The starting design is a 76-residue helical minibinder that rests its second and third helices against CutA1, a bacterial divalent ion tolerance protein.

Target sequence: MHQIVLCNCPDESVAKMIAEKLITDQLAACVNILPKMTSVYRWQGKVACDEEVMLMIKSKQQLFSQLEQAIIKLHPYEVVEIIALNIQQGNELYLNWITDSVKNN

Starting binder: GPLTPAEQDRIIAELERLVAAGEDLEGVARLYRRYLEAFRRRYYNASKDEHARRYHLRLLQLYIEADNRVQAAAAQ

In silico complex, binder last:
């Protein structure tokens, strides 16, 4: 099962380093680094507002544990925002390319 | 307490030496983990401090370089 994994980073420099490591280790086929965004959330009883950069990571479900651990080793937050969405359907050639671009389990 | 700029520079110099030697990934990983956890507890303030931000980015870069070299050697 192919997956998109979303991960929020504090800035583009951290995002780029994580993305490149994931590609180098073949834990992801592609990582999009999205434009800077505003995150609004509640933390310790207060509304917080920060600027962040999101990674959109294309991989497969079988690699999620390894992918998550690789991100956690590099990420500067104590609690890292990492969520996975299963790709319900996609272009067959593109999905096959994702499978071929990542390591086996 | 928080690391001073001088302490940050010394830690980076030590990690640079270890990575250049190419032989002690366990030592690199140990130092990286120690200083990354200290940094995480104070990240908000550190991200606003240019020296500390550069320090964190360099830590990350050195760890990645060391790990890539280990993986490349294992693939031979």
């Amino acid at each position: 099962m192919h997956q998109i994994v979303l991960c929020n980073c504090p800035d583009e420099s951290v995002a780029k380093m994580i993305a490149e490591k994931l590609i180098t280790d073949q834990l992801a086929a592609c990582v999009n680094i999205l434009p800077k965004m505003t995150s609004v959330y509640r933390w310790q009883g207060k509304v917080a507002c920060d600027e962040e950069v999101m990674l959109m990571i294309k991989s497969k479900q079988q690699l999620f544990s390894q992918l998550e651990q690789a991100i956690i080793k590099l990420h500067p937050y104590e609690v890292v925002e990492i969520i996975a969405l299963n790709i319900q359907q996609g272009n067959e050639l593109y999905l096959n390319w994702i499978t071929d671009s990542v390591k086996n389990n | 307490g928080p690391l001073t700029p001088a302490e940050q520079d010394r830690i980076i110099a030590e990690l640079e030496r270890l990575v250049a030697a190419g032989e002690d990934l366990e030592g690199v990983a140990r130092l990286y983990r120690r200083y990354l956890e200290a940094f995480r507890r104070r990240y908000y303030n550190a991200s606003k401090d240019e020296h500390a931000r550069r320090y964190h980015l360099r830590l990350l870069q050195l760890y990645i370089e060391a790990d890539n070299r280990v993986q490349a050697a294992a693939a031979q």

On binder helix 2, Phe39, Arg40 and Tyr43 gather around the target loop containing Pro76 and Tyr77. On helix 3, Leu57, Leu60 and Ile64 cover the target's Met17, while Asp67, Asn68 and Gln71 meet a charged edge formed by the target's Lys21 and Asp25.

Every structure and effect on binding here comes from computation, not experiment. Each round makes swaps in the binder and is compared with the reference, the best design so far.

Q: Round 1 combines Arg41Lys, Leu60Phe and Gln71Asn. Arg41 has no lasting contact, Leu60 lies against the target's Met17 and Leu74, and Gln71 hydrogen-bonds to its Asp25. Does the binder attach better afterward?

A: No, it is predicted to attach less well, and the swaps are dropped. The variant cannot be placed reliably on the target, so there are no contacts to explain the loss.

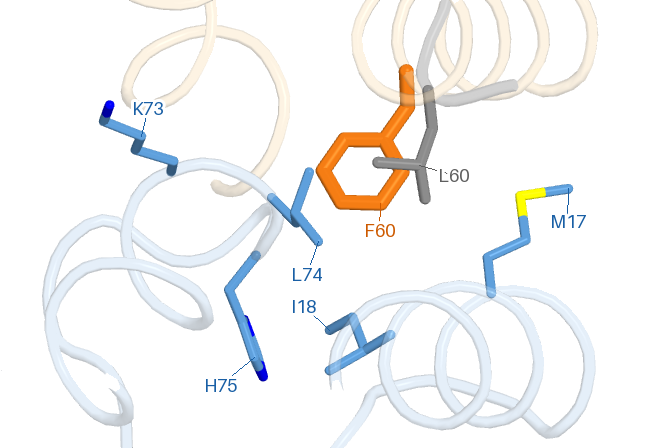
Leu60Phe laid onto the earlier pose, with the old side chain gray, the new one orange and target residues, including Met17 and Leu74, blue. Dashes in these pictures mark polar contacts in a single prediction; a bond that most other predictions lack is treated as absent in the text.

Q: Round 2 makes Arg33Asp and Ala46Arg, at helix 2 and loop positions with no steady hold on the target. If these were the only differences, would binding stay the same?

A: No, predicted binding increases greatly, and this becomes the reference. Asp33 forms a salt bridge with target Lys73. Arg46 lies against the target's Tyr41 and Tyr77, hydrogen-bonds to the former and pairs with its Asp50. Both swaps plausibly help by supplying complementary charges, though their shares cannot be separated.

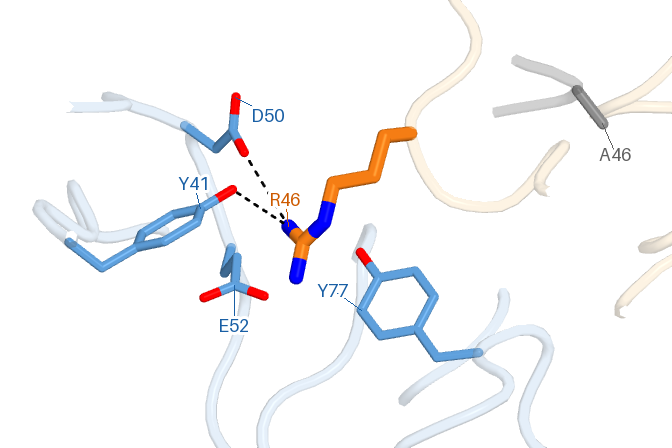
Ala46Arg near target Tyr41, Asp50, Glu52 and Tyr77, with the old binder laid onto the new pose.

Q: Round 3 tries Asn45Leu, Arg46Ile and Gln61Phe. Asn45 touches target Tyr77, Arg46 holds the contacts just described, and Gln61 leans on target Met17. Should these go into affinity maturation?

A: No, they seem to undermine modelled binding badly. Neither Leu45 nor Ile46 keeps a steady contact, while Phe61 still meets target Met17. Losing the loop's polar interactions is a likely cause.

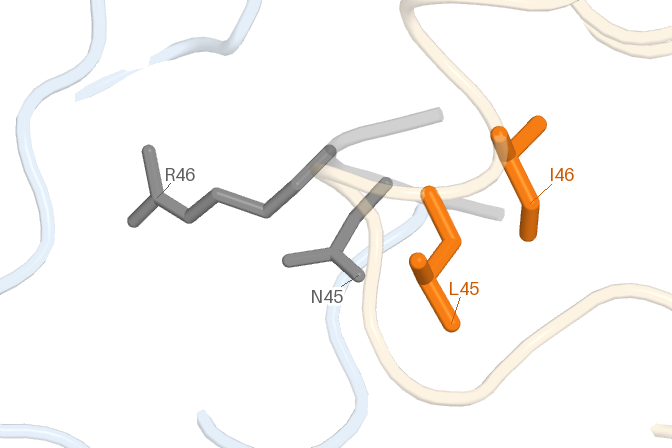
Arg46Ile and Asn45Leu, with the old binder laid onto the new pose and no target residue close enough to draw.

Q: Round 4 is Leu60Ala, trimming the helix 3 side chain that touches target Met17 and Leu74. Is it predicted to improve on the reference?

A: Yes, it is a predicted improvement and is carried forward. Ala60 keeps only target Met17, and the binder's Phe39 now settles against target Pro76. A smaller residue may let the helices seat more comfortably.

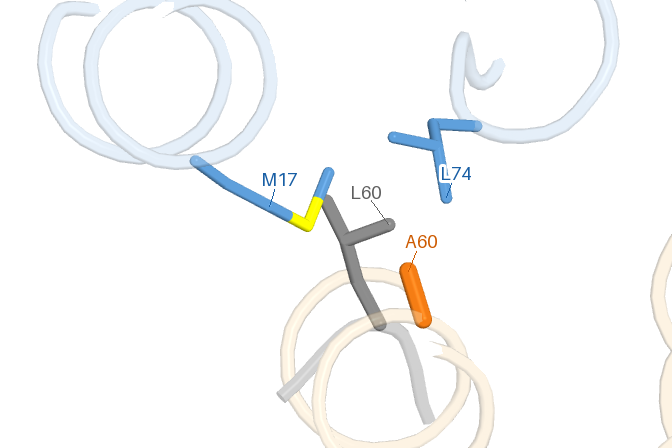
Leu60Ala beside target Met17 and Leu74.

Q: Round 5 makes Tyr44Gly in the loop, where the tyrosine only grazes target Trp43, Gln44 and Glu78. Is it true that this would impair recognition?

A: Not true; computed recognition improves, and Gly44 joins the reference. It just brushes target Pro76, Tyr77 and Glu78, so the contacts explain little. Glycine's flexibility may help the loop fit.

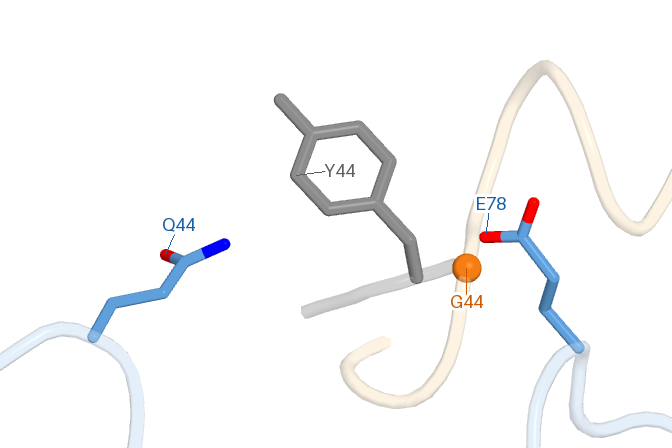
Tyr44Gly near target Gln44 and Glu78.

Q: Round 6 pairs Tyr63Asp with Asn68Glu on helix 3. Tyr63 rests on target Lys73 and Leu74, and Asn68 hydrogen-bonds to target Lys21. Would the complex be more or less stable?

A: Less stable, by prediction, so the reference stands. Asp63 gains a salt bridge to target Lys73 but gives up the ring's packing, and Glu68 has no regular partner. One new charge pair apparently cannot cover those losses.

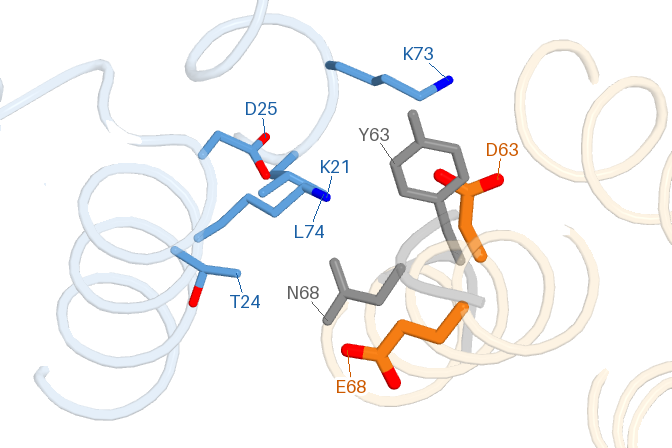
Tyr63Asp and Asn68Glu with target Lys21, Asp25, Lys73 and Leu74.

Q: Round 7 is Leu57Lys, replacing a leucine that sits against target Ser13 and Met17. Does the binder attach better than before?

A: No, it is expected to attach less well, and leucine stays. Lys57 pairs with the target's Asp11, hydrogen-bonds to its Ser13 and touches its Val14 and Met17. The cost of drawing a charge out of water onto a partly greasy patch may outweigh these additions.

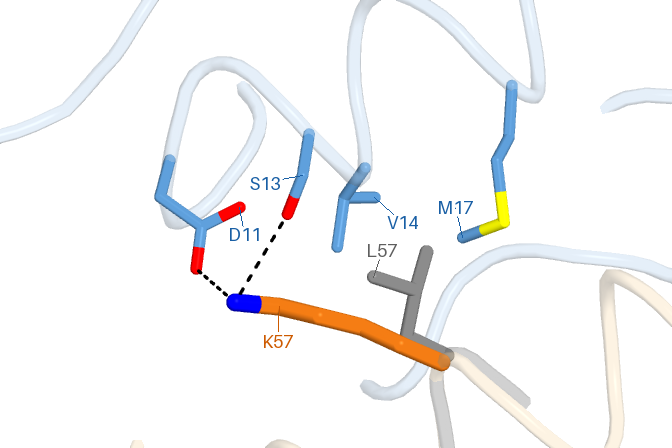
Leu57Lys among target Asp11, Ser13, Val14 and Met17.

Q: Round 8 tries Ser47Val at a loop position with no consistent target contact. With that as the only difference, would binding remain the same?

A: Yes, predicted binding is about the same, and the swap is not kept. Val47 merely skims target Tyr77, probably too lightly to matter.

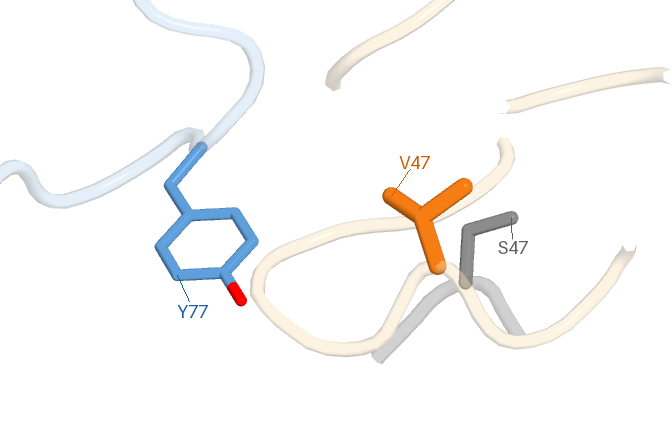
Ser47Val near target Tyr77.

Q: Round 9 combines Phe39Met and Ile64Gln. Phe39 presses on target Pro76, and Ile64 on target Met17, Lys21 and Leu74. Do these belong in affinity maturation?

A: No, they sharply weaken predicted binding. Met39 loses hold of the target and Gln64 retains only target Leu74, while the binder's Asp67 and Asn68 lose their bonds to target Lys21. Disturbing hydrophobic packing on both helices likely loosens the interface.

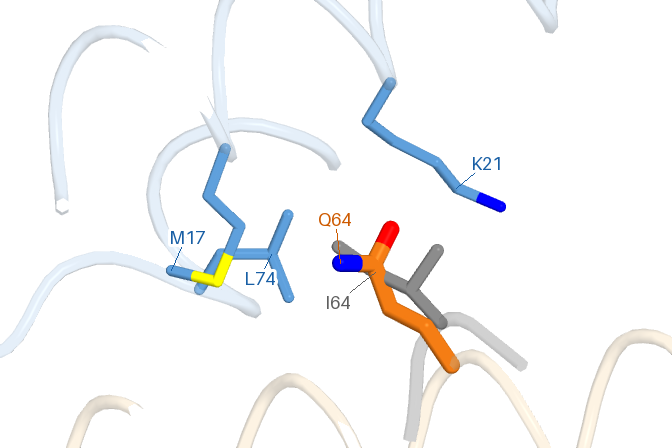
Ile64Gln with target Met17, Lys21 and Leu74.

Q: Round 10 is Arg42Asp, reversing a charge on helix 2 that has no steady target partner. Is this an improvement on the reference?

A: No, the two are predicted to be roughly equal, and the reference is unchanged. Asp42 also stays clear of the target. A salt bridge from binder Arg53 to target Asp11 disappears at little apparent cost.

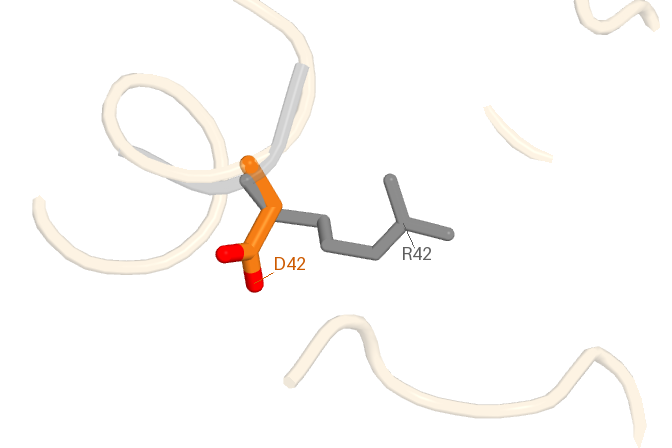
Arg42Asp, with no target residue near enough to show.

Q: Round 11 makes Asn45Met. In the reference, this loop asparagine touches target Tyr77 and Val79 and hydrogen-bonds to the backbone of target Glu78 and Val79. The swap would impair recognition: true or false?

A: True, modelled recognition suffers, and Asn45 stays. Met45 lies against target Trp43 and Tyr77 but makes neither hydrogen bond, suggesting that greasy contact is a poor substitute for a polar amide here.

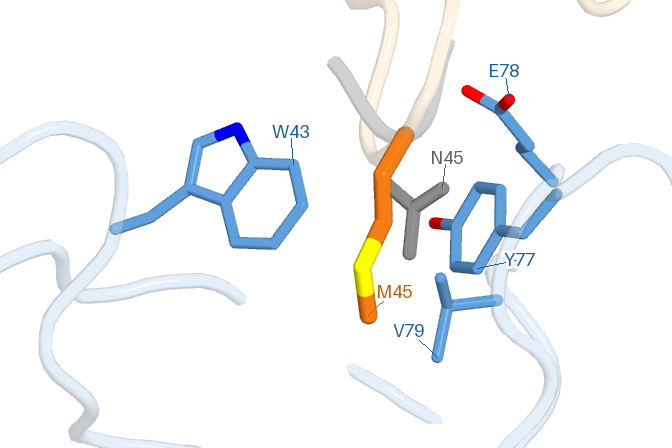
Asn45Met beside target Trp43, Tyr77, Glu78 and Val79.

Q: Round 12 puts His56Tyr into helix 3, where the histidine touches target Pro76 and hydrogen-bonds to the backbone of target Leu74. Does the complex become more or less stable?

A: It is computed to be less stable, so histidine remains. Tyr56 keeps both interactions and adds target Val14, Met17 and His75, but binder Phe39 comes off target Pro76. The larger ring may gain its contacts at that residue's expense.

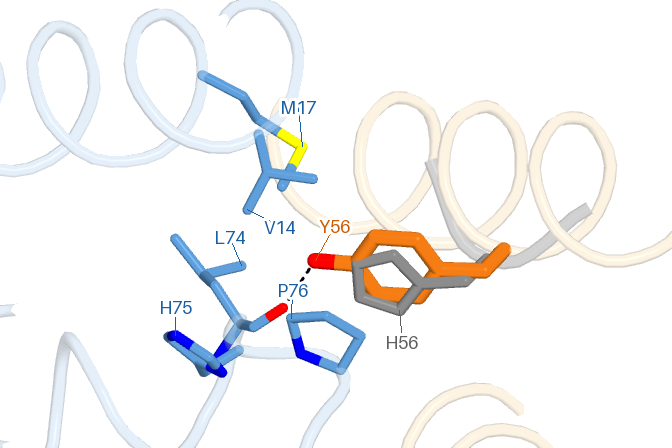
His56Tyr among target Val14, Met17, Leu74, His75 and Pro76.

Q: Round 13 brings Phe39Ile, Arg46Pro and Leu57Arg. In the current pose, Phe39 meets target Pro76, Arg46 target Trp43, and Leu57 target Ser13 and Met17. Does this binder attach better?

A: No, it is predicted to attach far less well and is set aside. Ile39 makes no lasting contact, Pro46 touches target Tyr77, and Arg57 keeps only target Met17. Lost packing and a stiffer loop could both contribute.

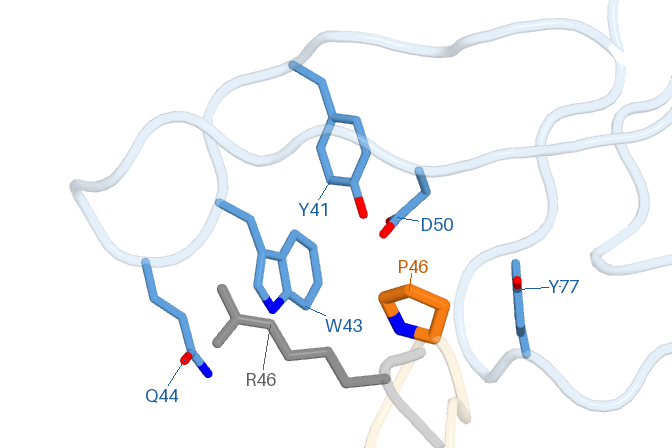
Arg46Pro with target Tyr41, Trp43, Asp50 and Tyr77.

Q: Round 14 is Leu36Lys on helix 2, where the leucine lightly brushes target Ile72, Lys73 and His75. Would this difference alone leave binding the same?

A: No, predicted binding falls steeply, and the swap is discarded. Lys36 also makes only glancing contact, and binder Arg40 leaves target Glu78, which hardly explains so large a drop. Perhaps a positive charge is costly in a sheltered spot near target Lys73.

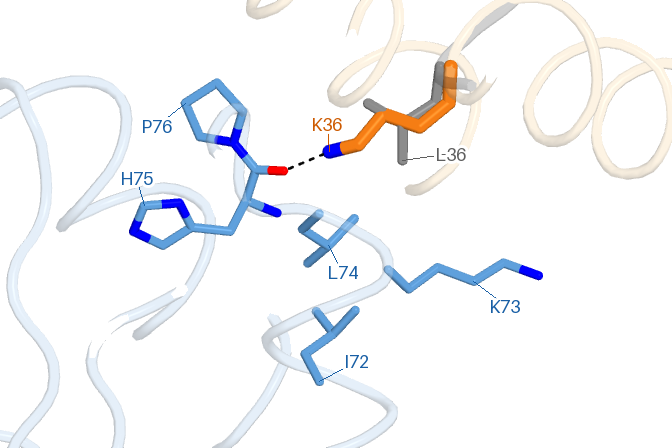
Leu36Lys near the target stretch from Ile72 to Pro76.

Q: Round 15 tests Leu57Arg alone, again replacing the leucine on target Ser13 and Met17. Should it go into affinity maturation?

A: No, it seems to reduce computed binding. Arg57 keeps both contacts and adds a salt bridge to target Asp11. As with lysine, the site appears to prefer a nonpolar side chain even with an opposite charge in reach.

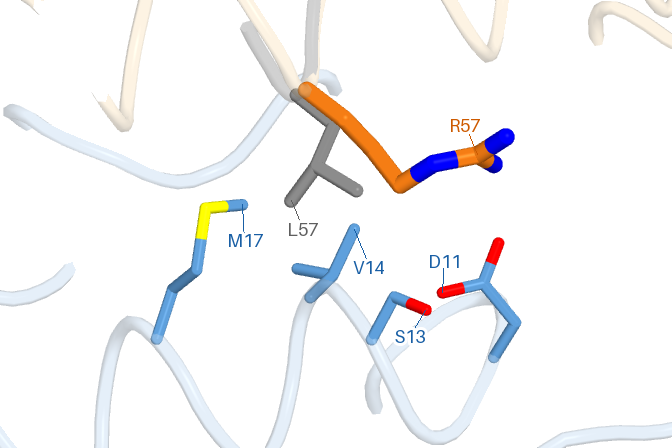
Leu57Arg with target Asp11, Ser13, Val14 and Met17.

Q: Round 16 combines Leu36Met, Arg42Asp and Gln71Lys. Leu36 grazes target Ile72, Lys73 and His75, Arg42 has no steady contact, and Gln71 now only skims target Lys21 and Asp25. Is the variant predicted to beat the reference?

A: Yes, it is a predicted improvement, and all three swaps are kept. Lys71 forms a salt bridge with target Asp25, despite the like charge of target Lys21 nearby. Met36 brushes target His75 and Pro76, and Asp42 remains off the interface. Since Arg42Asp was neutral alone, the other two are likelier contributors, but neither is isolated.

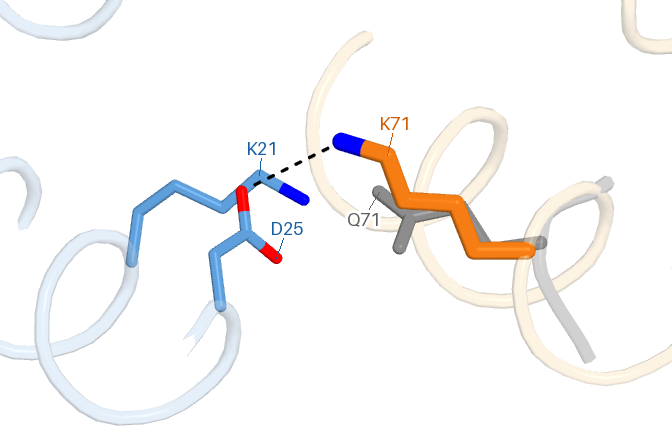
Gln71Lys beside target Lys21 and Asp25.

The round 16 design is the best overall, with a confidently modelled interface and far better predicted binding than the start. It carries Arg33Asp, Leu36Met, Arg42Asp, Tyr44Gly, Ala46Arg, Leu60Ala and Gln71Lys.

Final binder: GPLTPAEQDRIIAELERLVAAGEDLEGVARLYDRYMEAFRRDYGNRSKDEHARRYHLRLAQLYIEADNRVKAAAAQ

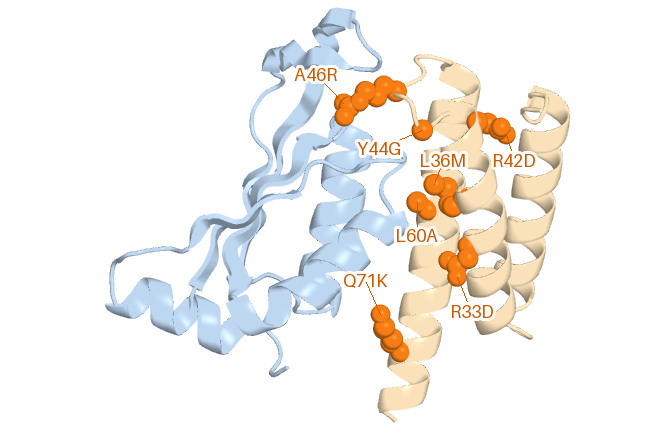
The final complex, with the target pale blue, the binder pale orange and side chains that differ from the start as orange spheres.

Against CutA1, the predictions favor a snug, mostly nonpolar center over the target's Met17, Leu74 and Pro76. On the binder, that means aromatic rings at 39 and 63, aliphatic side chains at 57 and 64, a small residue at 60 and histidine over tyrosine at 56. The binder's Tyr32, Arg40 and His56 add hydrogen bonds to the target backbone.

Around that center, they favor complementary charges: binder Asp33 for target Lys73, Asp67 for target Lys21 and Lys71 for target Asp25. The binder's loop does best with glycine at 44, asparagine at 45 and arginine at 46. In the final model, Gly44 bonds backbone to backbone with target Glu78, and Arg46 lies on target Tyr41 and Tyr77 while pairing with target Glu52 and Glu81. The case for these charges, and for positions 39, 63 and 64, rests on contacts and grouped swaps, so it is less certain.

The predictions disfavor positive charge at binder positions 36 and 57, greasy replacements at 45, and trading established packing for polar groups. Extra contacts or a new salt bridge do not by themselves mean better predicted binding.